# Fitting a nanobody to a DUF4287 protein

A glutamate at the end of a helix, just short of the target's C terminus, is the landmark of this site. The target is a DUF4287 domain-containing protein from Alphaproteobacteria, possibly just one domain of it, and the binder is a nanobody. All structures and binding effects here are computed, and none is measured.

Target: MPLDLNYLPGIEKKTGKTTKDFVALAVAKGLGDPTIKPGVRIAWLKQDFGLGHGHAMFMAHAIRDALLEGN

Starting nanobody: QVQLVESGGGLVQAEGSLRLSCLVSGDPDHYLSLGWYRQAPGKQREFVARIGILGKIKYADSVRGRFTISKDNSKKTLYLQMGSLQPEDTAVYYCRLASFIVYWGQGTQVTVSS

This is the structural model for those sequences.
Amino acid sequence: MPLDLNYLPGIEKKTGKTTKDFVALAVAKGLGDPTIKPGVRIAWLKQDFGLGHGHAMFMAHAIRDALLEGN
Amino acid sequence: QVQLVESGGGLVQAEGSLRLSCLVSGDPDHYLSLGWYRQAPGKQREFVARIGILGKIKYADSVRGRFTISKDNSKKTLYLQMGSLQPEDTAVYYCRLASFIVYWGQGTQVTVSS
């Protein structure tokens, strides 16, 4: 799914957290397996950080991609 | 828009050392990984090393123990310290940034003479 990179400033403004922070939090939460379905991380991001659907989808994909790059 | 600028290539004798640099625009807390690839004449571009957003490092088997990848986020610079260089290491070396799309630098030539 093509995502707008401009979402990063909005997510950071709303949450005080960067992509690095969310990747680390996902690993700590036990959501660090890159084969976890995207809906699991999306729901977690919405529930625990109050992200809207677009922001949650964007960051969930960023987390998965970071994990596939060897994080 | 992300830009990557490599430097530090050149001609070096076998068993010599070089350090490559890659200046990266943008915010390092949002890159998914940074890495180095290389391409010798007539060959496909191949993986050399990468460092992920959480700091995990991977090397190609052919360079493990001889090359060291590192980064300095305050200088927005990715490094490749290359030691024990051999003629087989001769290639154009490319900096790569993975985000939602992949960005490549222009490349820097490394030539290792025997």

Numbering is sequential along each chain, with no antibody scheme. The glutamate is target E69, initially met by binder S33, R50, R96 and A98. Changes always refer to the binder, and each mutant is built on and compared with the current lead, at first the starting nanobody.

## The loops around the C-terminal helix

L32F, L34S and F100Y together give a large predicted loss. L32 in CDR1 rests against target D65 and A66, F100 in CDR3 against target F58, and L34 has no lasting contact. The mutant cannot be placed reliably, so its new contacts are unknown.

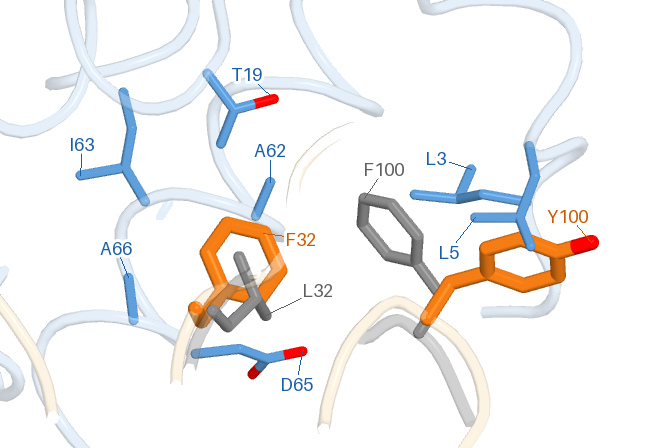
L32F and F100Y overlaid on the lead's pose near target L5, D65 and A66, with old side chains gray, new ones orange and target residues blue. Here and below, any dashes link polar atoms that lie close in one sampled model; a bond that most other predictions lack is treated as absent in the text.

Y31A, G52W and F100Y make a much poorer predicted binder. Y31 makes no regular contact, and G52 in CDR2 only grazes target N71. Tryptophan adds considerable bulk there, but the mutant's position is too uncertain to show a clash.

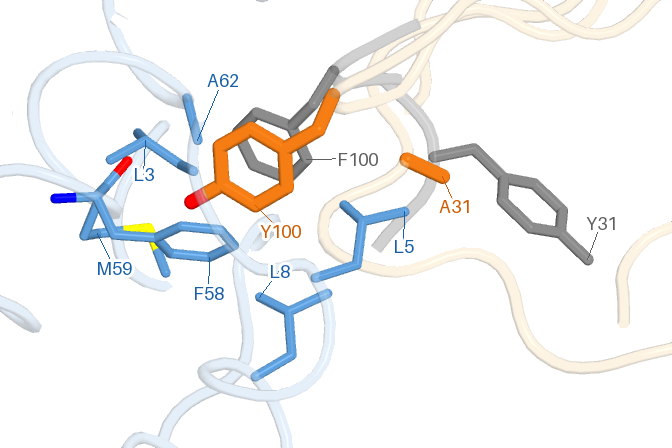
F100Y and Y31A overlaid on the lead's pose near target L5, L8 and F58.

Combining L32F, G52W and F100Y is predicted to destabilize the complex severely. All enlarge side chains facing the target, so crowding is conceivable, though no dependable model confirms it.

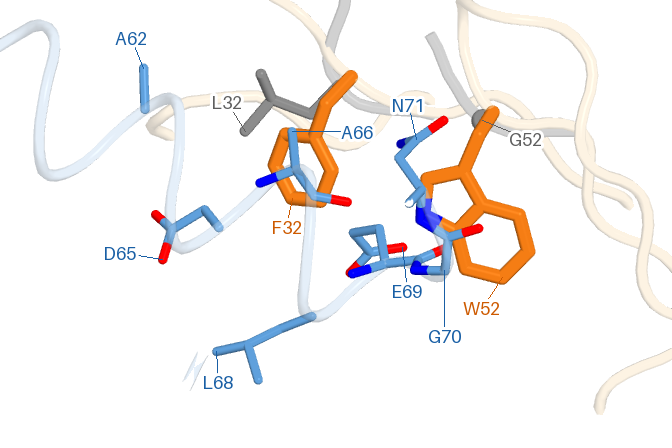
L32F and G52W overlaid on the lead's pose near target D65, A66 and E69.

P28L, G52W and F100Y bring a predicted gain and become the current lead. The nanobody shifts, and W52 lies against target V23, A66, L67, E69 and G70, hydrogen bonding to the A66 backbone. Its broad ring suits this largely nonpolar patch. Y100 moves to target L5, while binder D27 escapes its like-charge encounter with target E12 and binder D29 loses its hold on target T18 and the K20 backbone.

G52W and F100Y also appear in the previous two mutants, so context matters. L28 has no steady contact, but removing proline may let CDR1 adjust.

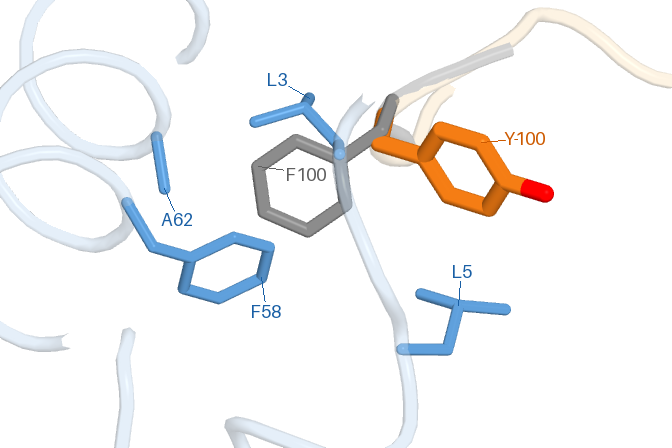
F100Y beside target L3, L5, F58 and A62.

## The nonpolar patches and their polar rim

A large predicted loss follows L32E, L54K, A98I and Y100N, carrying no change forward. No credible pose emerges. Plausibly, E32 is repelled by target D65, K54 suits target V23 and A24 less well than leucine, and N100 covers less of target L5.

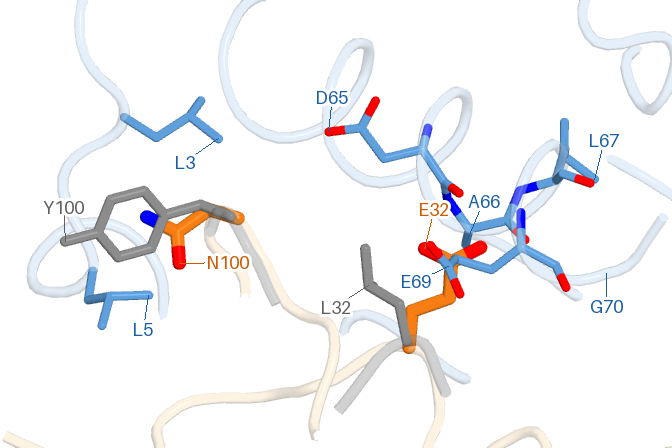
L32E and Y100N overlaid on the lead's pose near target L5, D65 and E69.

With D29F, W52N and A98G, the nanobody is a far poorer predicted binder. D29 only brushes target K20, whereas W52 covers a broad patch and A98 touches target E69. Shrinking the latter two probably leaves gaps, although the placement is unresolved.

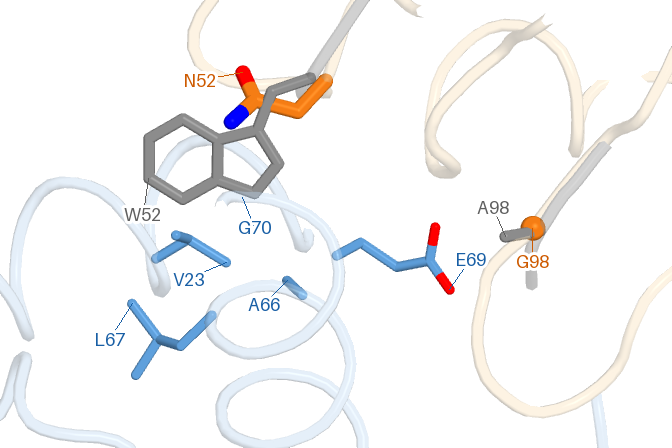
W52N and A98G overlaid on the lead's pose near target V23, A66 and E69.

L32H, R50N, L54M and K56S are predicted to destabilize the complex greatly. In a shifted pose, H32 gains a hydrogen bond to target E69, but N50 and S56 lose their predecessors' bonds to the target backbone around G70. M54 only skims target V23. Binder S33 and W52 lose hydrogen bonds too, and binder D27 again approaches target E12. The new bond seems poor compensation.

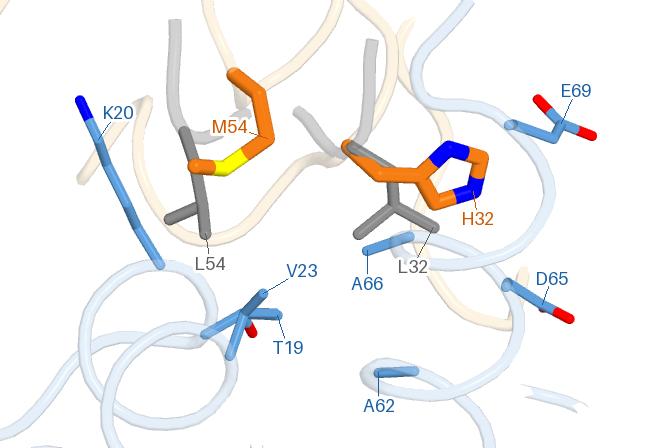
L32H and L54M near target V23, D65 and E69.

W52S, I53L, L54D and Y100T produce a large predicted loss, with no trustworthy pose. In the lead, binder residues 52 to 54 surround target V23. Serine and aspartate would strip away much of that greasy cover, and threonine may fall short of target L5.

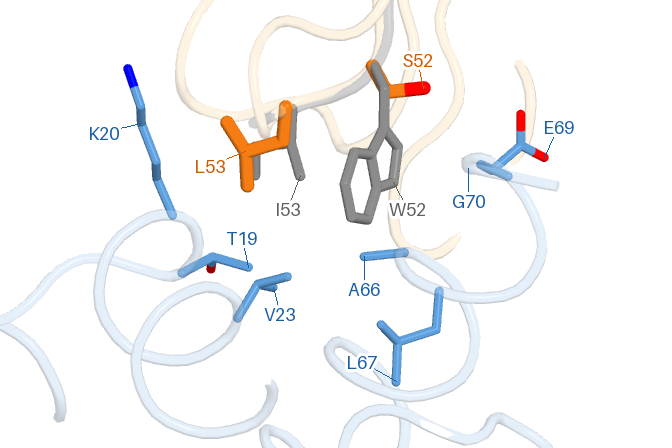
W52S and I53L overlaid on the lead's pose near target K20, V23 and A66.

The mutant carrying D29Y, L32V, W52F and R96K is a much poorer predicted binder. Its placement is uncertain, but even conservative changes have costs. Phenylalanine lacks the ring NH that W52 could donate to target A66, and lysine may not reproduce R96's salt bridge with target E69.

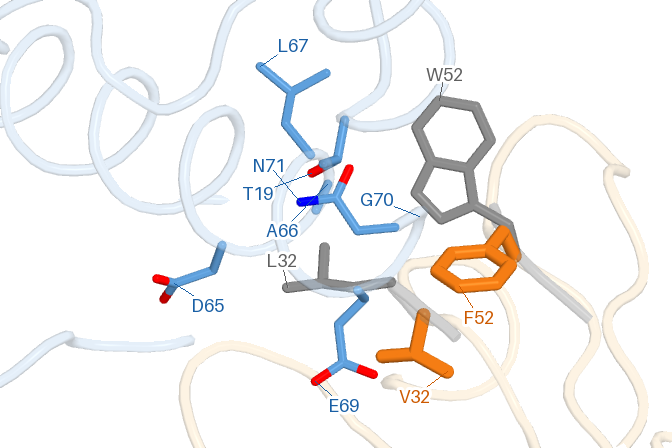
W52F and L32V overlaid on the lead's pose near target D65, A66 and L67.

## CDR3 and the acidic face

A98P with Y100E is predicted to destabilize the complex sharply. Proline constrains the loop beside target E69, and glutamate replaces a ring on target L5 with a charge. Either could be responsible, and the model settles on no clear pose.

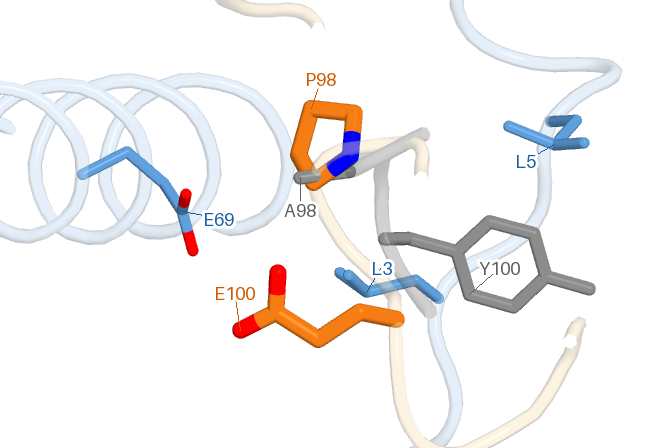
Y100E and A98P overlaid on the lead's pose near target L3, L5 and E69.

L32F with A98R yields a predicted gain, and this mutant takes over as the current lead. R98 forms salt bridges with target D65 and E69, a natural match for neighboring carboxylates. F32 extends leucine's footprint to target A62 and E69. Binder Y100 also reaches target L8 and A62, although binder I53 leaves target T19 and V23. Neither change is tested alone, so they share the credit.

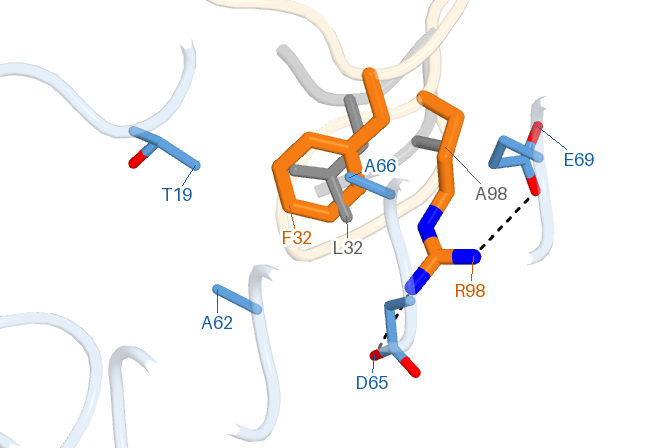
L32F and A98R near target A62, D65 and E69.

F32L, R50D, R96S and R98S cause a large predicted loss. The pose shifts, none of the arginine replacements holds a steady contact, and binder S33 also lets go of target E69. L32 keeps only target A62 and A66. Trading positive charge for an acid and short serines probably leaves this acidic face without partners.

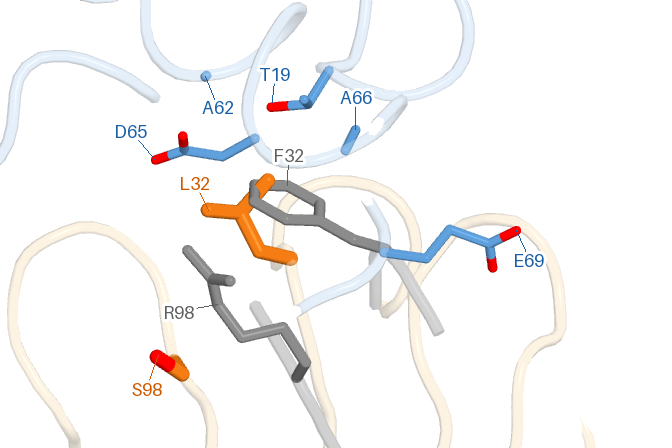
F32L and R98S near target A62, D65 and E69.

## The periphery and center of the site

Y31A, L34S, K58L and V102T make a better predicted binder, which becomes the current lead. K58 just brushes target N71, whereas L58 settles against target G70. The other changed positions have no steady contact before or after. Binder H30 gains contact with target K20, but binder R98 loses its salt bridge to target E69 and binder R50 its bond to target G70. These contacts do not clearly explain the gain.

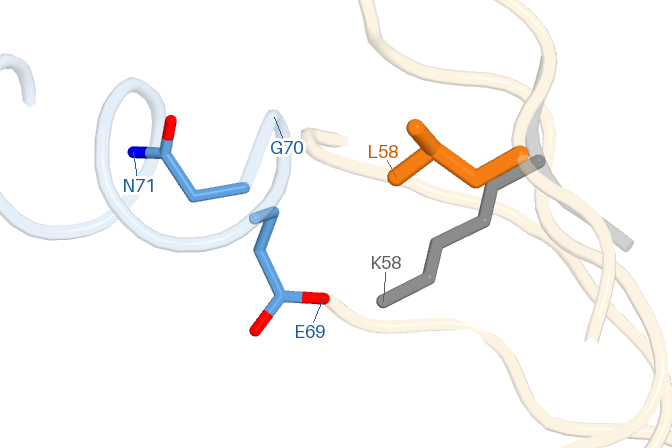
K58L beside target E69, G70 and N71.

F32I, W52Y and R98K are predicted to destabilize the complex substantially. No reliable arrangement is found. Each keeps a broadly similar chemistry, so ring shape at binder 32 and 52, or arginine's reach toward target D65, may matter.

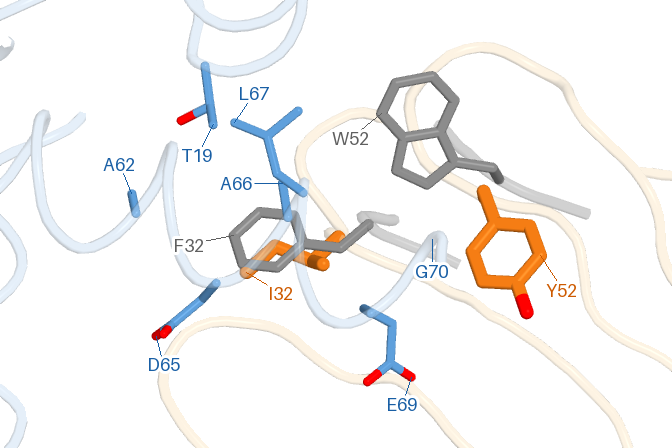
F32I and W52Y near target D65, A66 and L67.

D29S, W52G and R98A add up to a large predicted loss. The mutant cannot be positioned with confidence. It removes the side chains that form salt bridges with target K20 and D65, along with the ring over target V23 and L67.

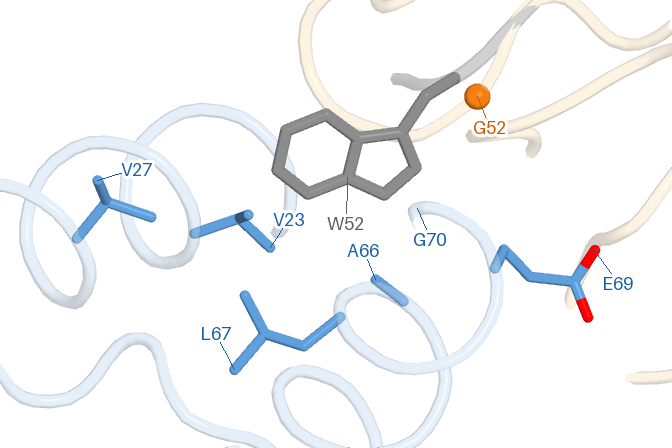
W52G overlaid on the lead's pose near target V23, A66 and L67.

S33K, L54K and R96Y leave a far poorer predicted binder, with no convincing pose. S33 and R96 both bond to target E69, and lysine may be too long to stand in for the serine. K54 again puts charge beside target V23 and A24.

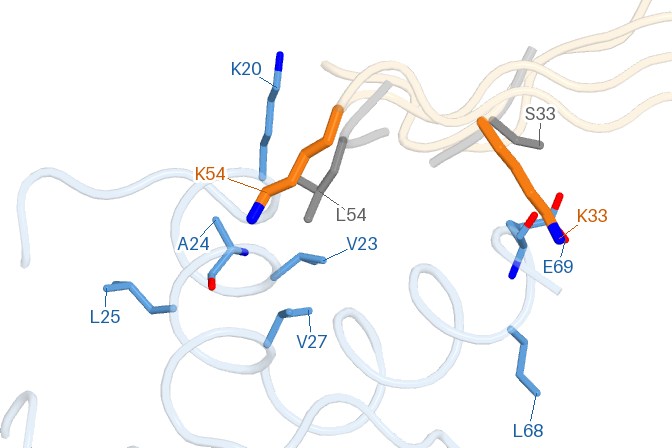
L54K and S33K overlaid on the lead's pose near target V23, A24 and E69.

## What this target wants

The best design carries P28L, Y31A, L32F, L34S, G52W, K58L, A98R, F100Y and V102T. It is a far better predicted binder than the start, with a confidently modelled interface.

Final nanobody: QVQLVESGGGLVQAEGSLRLSCLVSGDLDHAFSSGWYRQAPGKQREFVARIWILGKILYADSVRGRFTISKDNSKKTLYLQMGSLQPEDTAVYYCRLRSYITYWGQGTQVTVSS

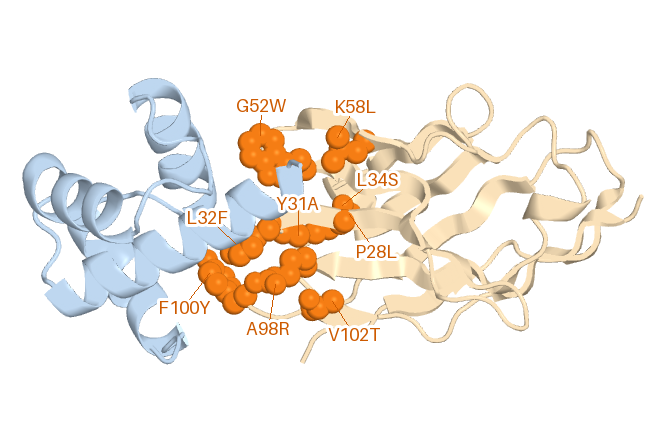
The final complex, with the target pale blue, the binder pale orange and side chains that differ from the start as orange spheres.

The predictions favor surrounding the target's acidic helix end with positive charge and hydrogen bond donors: binder R96 and S33 for target E69, R98 for target D65, and R50 and K56 for the nearby backbone. At the edge, binder D29 pairs with target K20.

They also favor aromatic cover: binder W52 over target V23 and L67, F32 along target D65 and A66, and Y100 on target L5, L8, F58 and A62, with a hydrogen bond to target T19. Binder L54 and L58 add nonpolar contact at target V23, A24 and G70.

They disfavor acids facing target D65 and E69, charges on the nonpolar patches, and replacing W52 once it is seated. Because changes come in groups, and some appear in both gains and losses, these preferences are best read as applying to the combination.